Interviewer: The target is a bacterial response regulator transcription factor.

Target sequence: MTSIRTLLVDVSPDFLEAATRFLSSDPHIEIIGSTLTGENALQLASALKPDLVLMDLAMPGMSGLEAARQIKTLSTSIRVILLTLYDNPEYRAASQAVKADGFVSKSEFGVALLPLIHAMFQVETVEAS

Starting antibody Fv, numbered sequentially along each chain: VH: QVQLQQSGAELVKPGASVKLSCKASGYDFTRYLIYWVKQRPGQGLEWIGEIDPYDGEKNFNEKFKSKATLTVDKSSSTAYMQLSSLTSEDSAVYYCTRISIRDYWGQGTLVTVSA VL: DIQMTQSPASLSVSVGETVTITCRASENIYDGLAWYQQKQGKSPQLLVYAASMLADGVPSRFSGSGSGTQYSLKINSLQSEDFGSYYCQHFSEGGLTFGGGTKLEIK

This is the structural model for those sequences.
């Protein structure tokens, strides 16, 4: 079974710790890196070659949108899901424009993120049918 | 458990070549870059280069570009570094490593170049 | 290429003291700095990533800080197992860079 090697990007260390704990309960996900900035996210995406980047949309400096755009330019095989507390039509349109692979509200993190990741990487669950 | 097992110590003459090995276990070898690092006695850590085991793509510190050759064997999950035209400056411990937020390092291979 | 200047090169201290080791980057590297510990005769081990985040299993007496071009590793209430060498590290487009190292010795 091949794990989904995942890079976490968020300005909040507390969120990174919580997200790591939550995602580590899933046997298909391996957290291989964490960073607080979009600029370092680009360096780590190049160095670690993750399968998945979970990217906070609203960060100071390089935004999650710009970081997502550059990561997708670096490699089309790296999947990028944008995360935000502020789910609105403008942010959803912007995420589509940079070709992000997904968009999840942080308020729905606990119920929405894992199903999206599993569908994206074709992780099968029999009980759903 | 992830492990990087390096080959044993080498005693070699100036002008010779040596090929060091780094055998990976406990993970999918093709999914992580392998970095090589040099450390002379009493000195600091020095990056030599890295190789992507998936496709063999490499990146080198310019200082080592003509000194080191990096290869992999996917079937044995082993990375190799060949050092050529050895001099006393090449006497060092050489590490292979898989760098991430859970880093793994080989135990190091001592190379001694002695006339 | 980015240069990493680490200081001091060596430091003699006693158990129980607080030490600070610094790393200066030649340009802004944001949170892209890691700290490694190498005990005598052992391989390096990651202590801190993203300038301030502790790696798994690292005691809370270690802390990293800094941004821009100036970074520090602080060790509160030094323990006997903390002696050894410490290195800062950064990834850049030109590859991987280590600082020159700091040797922490028993006084």
């Amino acid at each position: 079974m091949t794990s989904i090697r995942t890079l976490l990007v968020d300005v909040s260390p507390d969120f990174l710790e919580a997200a790591t704990r939550f995602l580590s309960s899933d046997p298909h996900i391996e957290i291989i890196g964490s960073t607080l900035t979009g600029e370092n996210a680009l360096q780590l995406a190049s160095a670690l070659k993750p399968d998945l980047v979970l990217m906070d949309l609203a960060m100071p400096g390089m935004s999650g949108l710009e970081a997502a755009r550059q990561i997708k330019t670096l490699s089309t095989s790296i999947r990028v899901i944008l995360l935000t507390l502020y789910d609105n039509p403008e942010y959803r349109a912007a995420s589509q424009a940079v070709k992000a692979d997904g968009f999840v509200s942080k308020s729905e993190f606990g119920v929405a993120l894992l199903p999206l990741i599993h569908a994206m990487f074709q992780v099968e669950t029999v009980e759903a049918s | 458990q992830v492990q990087l097992q390096q080959s044993g110590a080498e005693l070699v003459k100036p002008g010779a070549s040596v090929k060091l090995s780094c055998k990976a276990s406990g993970y999918d070898f093709t999914r992580y870059l392998i970095y090589w690092v040099k450390q002379r006695p009493g000195q600091g850590l020095e990056w030599i280069g890295e190789i992507d085991p998936y496709d063999g793509e490499k990146n080198f510190n310019e200082k080592f570009k003509s000194k080191a050759t990096l290869t992999v064997d996917k079937s044995s999950s082993t990375a190799y570094m060949q050092l050529s035209s050895l001099t006393s400056e090449d006497s060092a411990v050489y590490y292979c490593t898989r760098i991430s937020i859970r880093d793994y390092w080989g135990q190091g291979t001592l190379v001694t170049v002695s006339a | 290429d980015i240069q990493m200047t680490q200081s001091p090169a060596s430091l003699s201290v006693s158990v129980g003291e607080t030490v600070t080791i610094t790393c200066r980057a030649s340009e802004n590297i944001y949170d892209g700095l890691a700290w490694y510990q190498q005990k005598q005769g052992k391989s390096p081990q990651l202590l801190v990533y993203a300038a301030s985040m502790l790696a798994d299993g690292v005691p809370s007496r270690f802390s990293g800080s800094g941004s821009g071009t100036q970074y520090s590793l602080k060790i509160n209430s030094l323990q006997s197992e903390d002696f050894g060498s410490y290195y800062c590290q950064h990834f850049s487009e030109g590859g991987l860079t280590f600082g020159g190292g700091t040797k922490l010795e028993i006084k």

Designer: All the structures and outcomes here come from computation, not from experiment.

Interviewer: What does VH L33->V, in CDR-H1, do?

Designer: It ranks better and becomes the parent, the design that further replacements build on. Leucine and valine both rest against target K49, so a shorter side chain is enough there, though the contacts don't explain the gain.

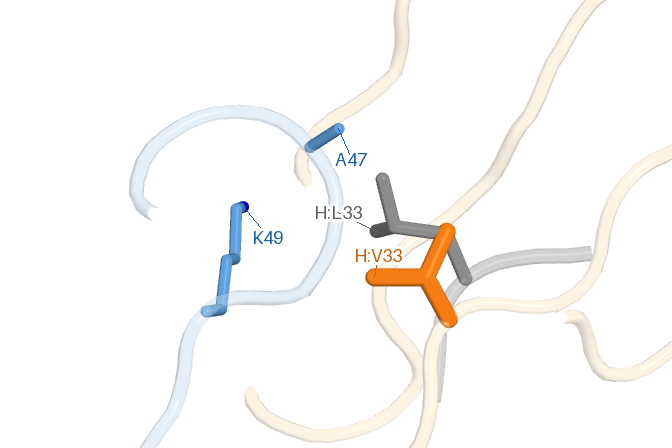
VH L33->V beside target A47 and K49, with the old side chain gray, the new one orange and target residues blue. Only one of the repeated predictions is pictured each time, with dashes for its possible hydrogen bonds; the text counts only contacts that most of the models share.

Interviewer: How about VH Y32->M with VL Y49->I and E93->S?

Designer: That variant ranks far worse and cannot be placed reliably on the target. In the parent, VH Y32 lies against target R5 and hydrogen-bonds to E30, the framework residue VL Y49 touches target S34, and the backbone of VL E93 bonds to target Q43. Losing the aromatic rings may matter, but the effects can't be separated.

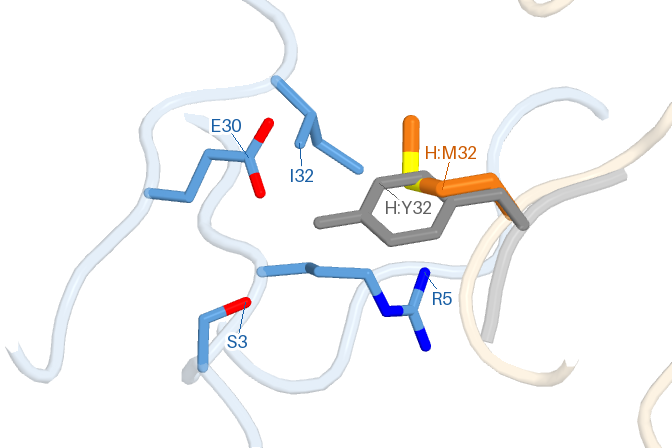
VH Y32->M overlaid on the parent's pose, near target R5, E30 and I32.

Interviewer: And VH R31->Q and Y32->E, plus VL S92->N?

Designer: Far worse again, with no dependable model of the complex. Glutamine cannot keep the salt bridge from VH R31 to target D51, and glutamate at VH 32 would face the target's acidic E30. Either could hurt. VL S92 only grazes target Q43 in the parent.

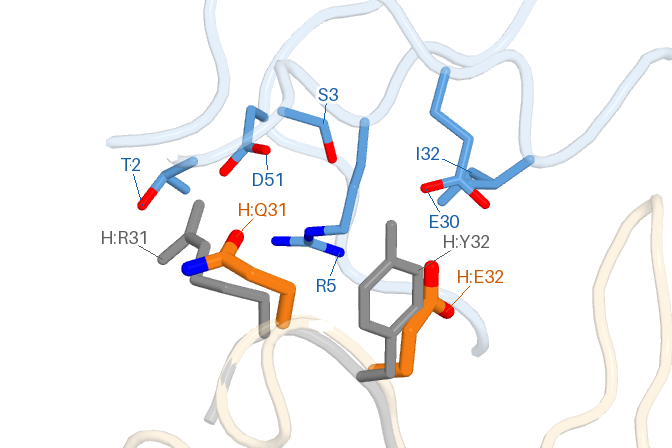
VH R31->Q and Y32->E on the parent's pose, with target R5, E30 and D51.

Interviewer: What happens with VH I101->G alone, in CDR-H3?

Designer: The ranking is far worse, and the binder's placement becomes uncertain. The isoleucine covers target I31, I32 and G33 while its backbone hydrogen-bonds to that of I32. Glycine removes the hydrophobic side chain and adds flexibility, which probably undermines that pairing.

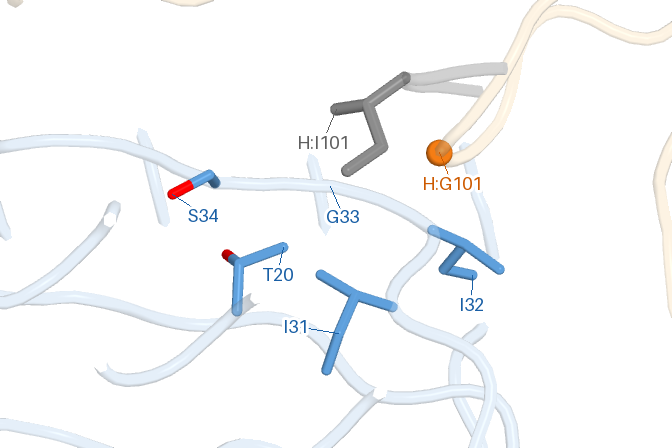
VH I101->G on the parent's pose, beside target I31, I32 and G33.

Interviewer: Suppose VH Y35->G and D52->N come with VL G32->L.

Designer: Together they rank far worse, and no trustworthy pose emerges. The parent's VH Y35 hydrogen-bonds to the backbone of target A47, and VH D52 pairs with target K49. The replacements remove the hydroxyl and the charge involved. Leucine might also crowd the spot where VL G32 just brushes target N40.

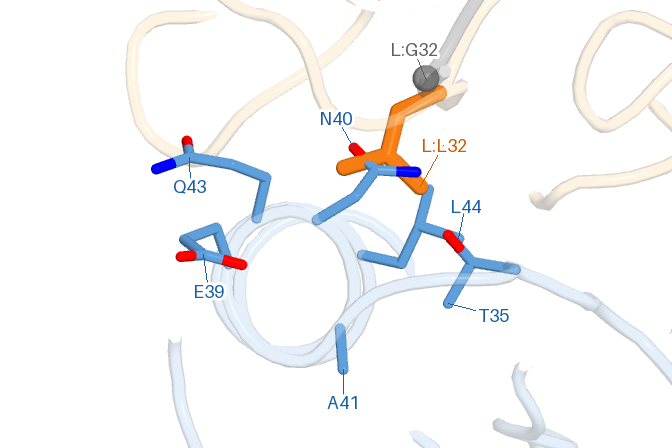
VL G32->L on the parent's pose, among target N40, Q43 and L44.

Interviewer: What about VL L54->R, F91->Q and E93->Y?

Designer: This combination ranks better, and all three carry forward. In CDR-L3, F91 touches target L44, A47 and L48, whereas glutamine keeps only A47. VL Y93 retains the backbone bond to target Q43 and adds contact with S46 on the same helix. VL 54 has no lasting target contact before or after. Meanwhile, target T37 trades a hydrogen bond with the VL Y30 backbone for one with VL D31. The new tyrosine's packing may help, but its contribution isn't isolated.

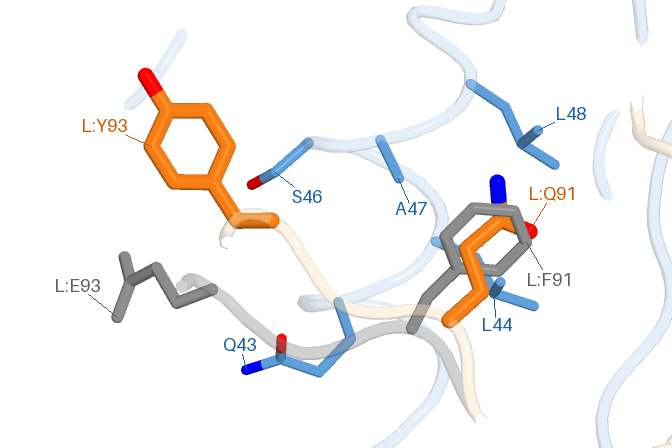
VL F91->Q and E93->Y with target Q43, L44, S46, A47 and L48.

Interviewer: How does VL Y30->E, in CDR-L1, fare?

Designer: It ranks far worse than the parent. Tyrosine lies across target T37 and E39. Glutamate still reaches T37 but puts a negative charge beside E39. Repulsion and the missing ring plausibly outweigh new hydrogen bonds to target N40 from VL D31 and the VL I29 backbone.

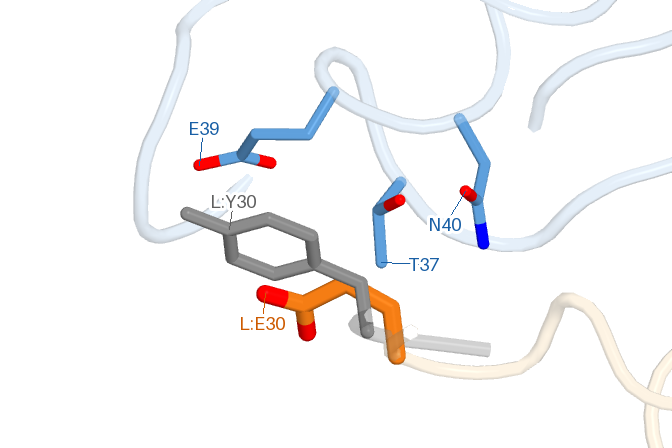
VL Y30->E near target T37, E39 and N40.

Interviewer: And VH I101->L?

Designer: Leucine ranks better and joins the parent. It preserves the backbone bond to target I32 and the packing against I31 and I32, while giving up G33. Moving the side chain's branch away from the backbone may let it sit more comfortably on this hydrophobic patch.

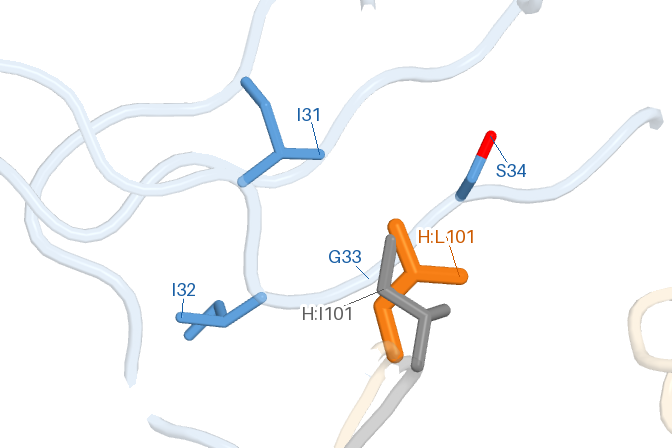
VH I101->L beside target I31, I32, G33 and S34.

Interviewer: What comes of VH L101->R with VL D31->G and Y93->K?

Designer: A far worse ranking, and a shifted pose. Arginine keeps the backbone bond to target I32 but loses I31. Glycine gives up the hydrogen bonds from VL D31 to target T35, T37 and the L36 backbone. Lysine retains the backbone bond to target Q43 but loses S46. VH R31 also lets go of the target's S3 backbone. Any of these losses could contribute.

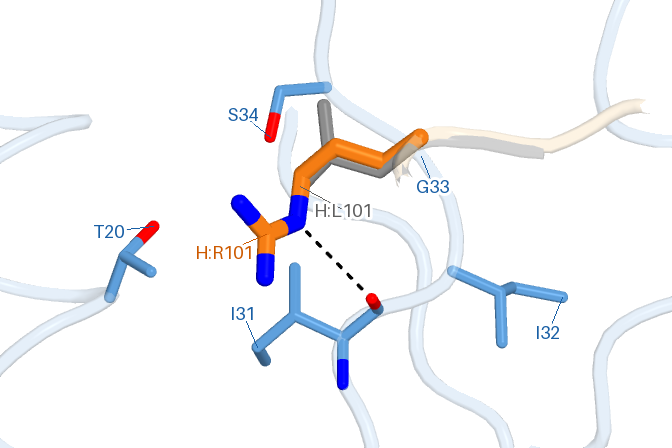
VH L101->R with target I31, I32 and G33.

Interviewer: Take VH Y32->Q and L101->Y together with VL M53->W.

Designer: They rank far worse, leaving the binding arrangement unresolved. In the parent, VL M53 in CDR-L2 nestles against P13, L16 and E17 on a target helix. Large, rigid rings may fit poorly there or at VH 101, and the ring of VH 32 that meets target R5 is gone too.

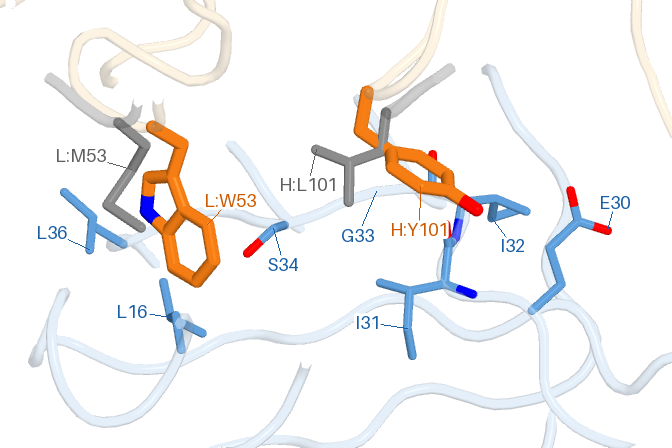
VH L101->Y and VL M53->W on the parent's pose, near target L16, I31 and I32.

Interviewer: What if VH Y32->W accompanies VH L101->R?

Designer: The pair ranks far worse. Tryptophan touches target R5 and I32 but lacks tyrosine's hydrogen bond to E30. Arginine keeps the backbone bond to target I32, while its packing moves from I31 and I32 to I31 and G33. Both variants with this arginine fare badly, suggesting that charge suits the patch poorly, though neither tests it alone.

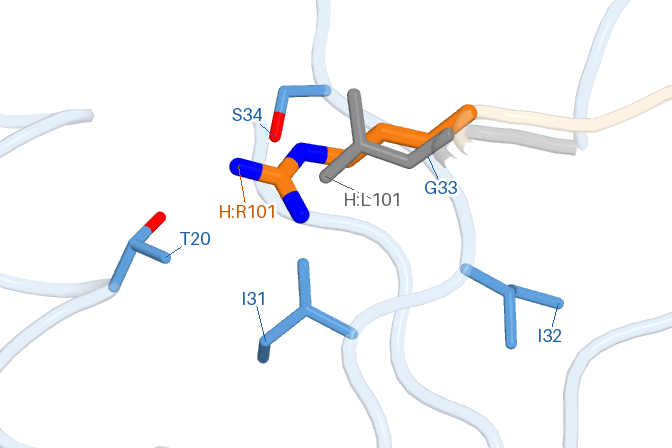
VH L101->R alongside target I31, I32, G33 and S34.

Interviewer: Where does VL Q91->T land?

Designer: It ranks worse, so glutamine stays. Threonine contacts target L44 instead of A47. Although the VL Y30 backbone gains a bond to target T37, VL D31 loses its bonds to target T35, L36 and T37. The cost may therefore arise indirectly, in the neighboring loop.

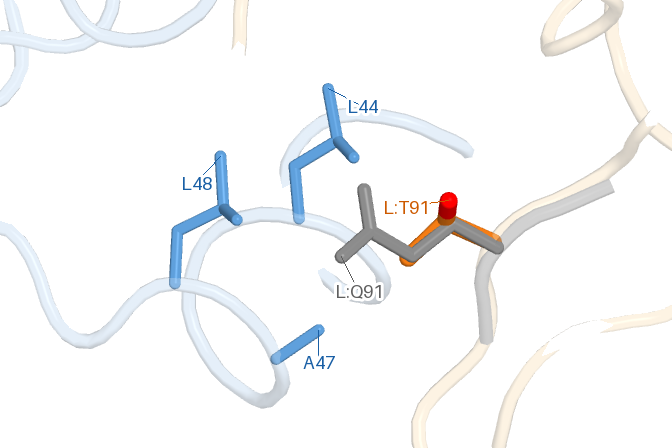
VL Q91->T with target L44, A47 and L48.

Interviewer: And VH Y32->H by itself?

Designer: It ranks about the same, and the parent keeps tyrosine. Histidine still leans on target R5 but makes no hydrogen bond to E30. That bond appears dispensable, so its loss alone is unlikely to explain the result for the variant containing VH Y32->W.

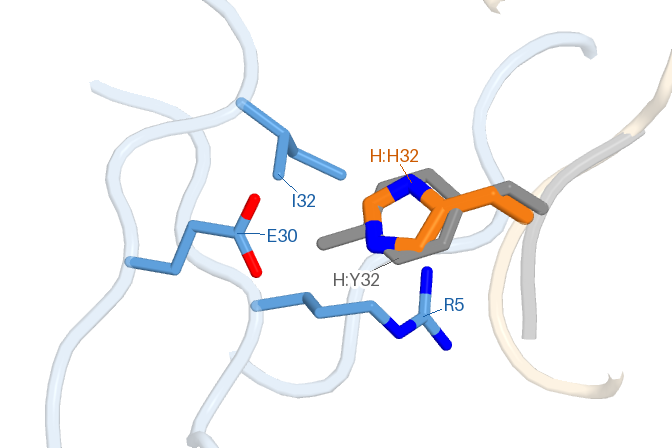
VH Y32->H beside target R5, E30 and I32.

Interviewer: How do VH Y54->E and VL I29->L do?

Designer: They rank better, giving a new parent. Neither position, in CDR-H2 and CDR-L1 respectively, touches the target consistently before or after. VL D31 does gain a hydrogen bond to the backbone of target T37. A subtle adjustment of CDR-L1 is possible, but neither replacement can take the credit alone.

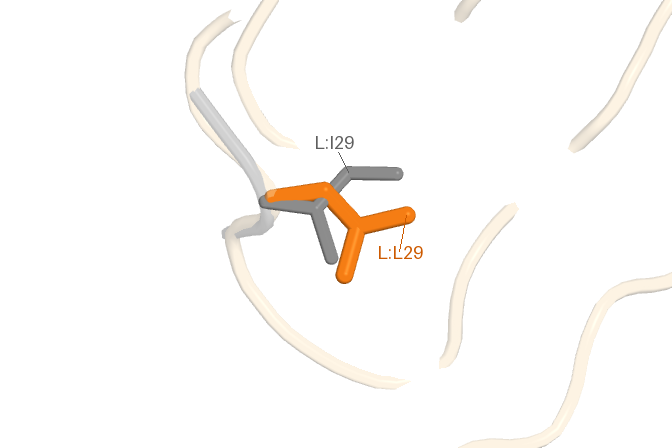
VL I29->L, with no target residue near enough to be drawn.

Interviewer: What does VL Y49->L do in the framework?

Designer: That ranks far worse, and the prediction no longer settles on a convincing complex. Tyrosine sits against target S34, and leucine apparently cannot stand in for its broad ring and hydroxyl. The earlier variant with isoleucine here fits that reading.

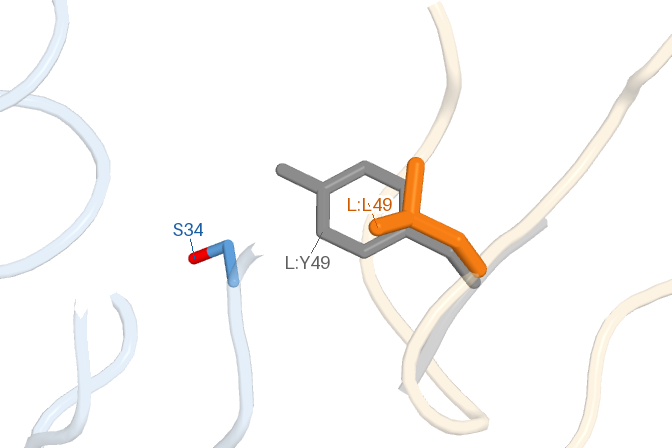
VL Y49->L on the parent's pose, next to target S34.

Interviewer: And VL Y30->R?

Designer: Arginine ranks far worse. It still touches target T37 and E39 and adds a backbone bond to T37, but VL D31 loses its bonds to target T35 and the L36 and T37 backbones. Since both charges do badly at VL 30, repulsion is probably only part of glutamate's problem. The tyrosine ring may help position the loop.

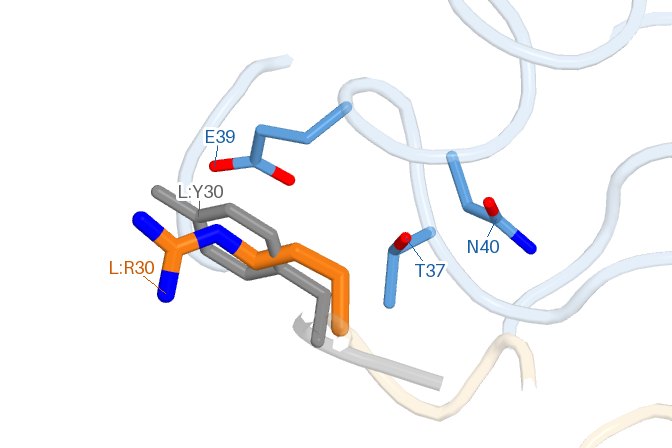
VL Y30->R near target T37, E39 and N40.

Interviewer: Which design comes out best overall?

Designer: The one carrying VH L33->V, Y54->E and I101->L with VL I29->L, L54->R, F91->Q and E93->Y. It ranks far better than the start, and its interface is predicted with confidence.

Its sequence: VH: QVQLQQSGAELVKPGASVKLSCKASGYDFTRYVIYWVKQRPGQGLEWIGEIDPEDGEKNFNEKFKSKATLTVDKSSSTAYMQLSSLTSEDSAVYYCTRISLRDYWGQGTLVTVSA VL: DIQMTQSPASLSVSVGETVTITCRASENLYDGLAWYQQKQGKSPQLLVYAASMRADGVPSRFSGSGSGTQYSLKINSLQSEDFGSYYCQHQSYGGLTFGGGTKLEIK

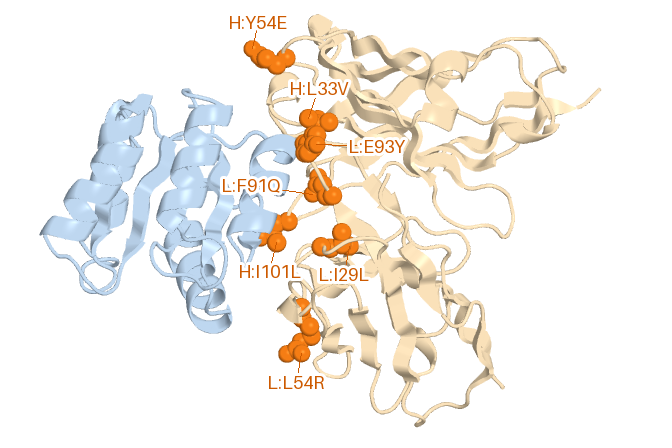
The whole final complex, with the target pale blue, the binder pale orange and side chains that differ from the start as orange spheres.

Interviewer: So what does this target want from a binder?

Designer: The predictions favor an aliphatic side chain at VH 101, preferably leucine, covering target I31 and I32 while the backbones pair. They favor tyrosine at VL 49 against target S34, and at VL 30 against target T37 and E39. VL D31 appears to be a polar anchor, since every variant seen to lose its bonds to target T35 through T37 ranks worse. Along the target's Q43 to A47 helix, glutamine is preferred to threonine at VL 91, and tyrosine at VL 93 adds packing as part of a favorable combination.

In VH, valine beats leucine at 33, and either tyrosine or histidine serves at 32. The best model also matches charges: VH R31 with target D51, VH D52 and E57 with target K49, and VH R98 with target E30, though none of these pairs is tested alone.

The predictions argue against glycine at VH 101, either charge at VL 30 and leucine at VL 49. Arginine and tyrosine at VH 101 also look unpromising, with less certainty because they appear only alongside other replacements.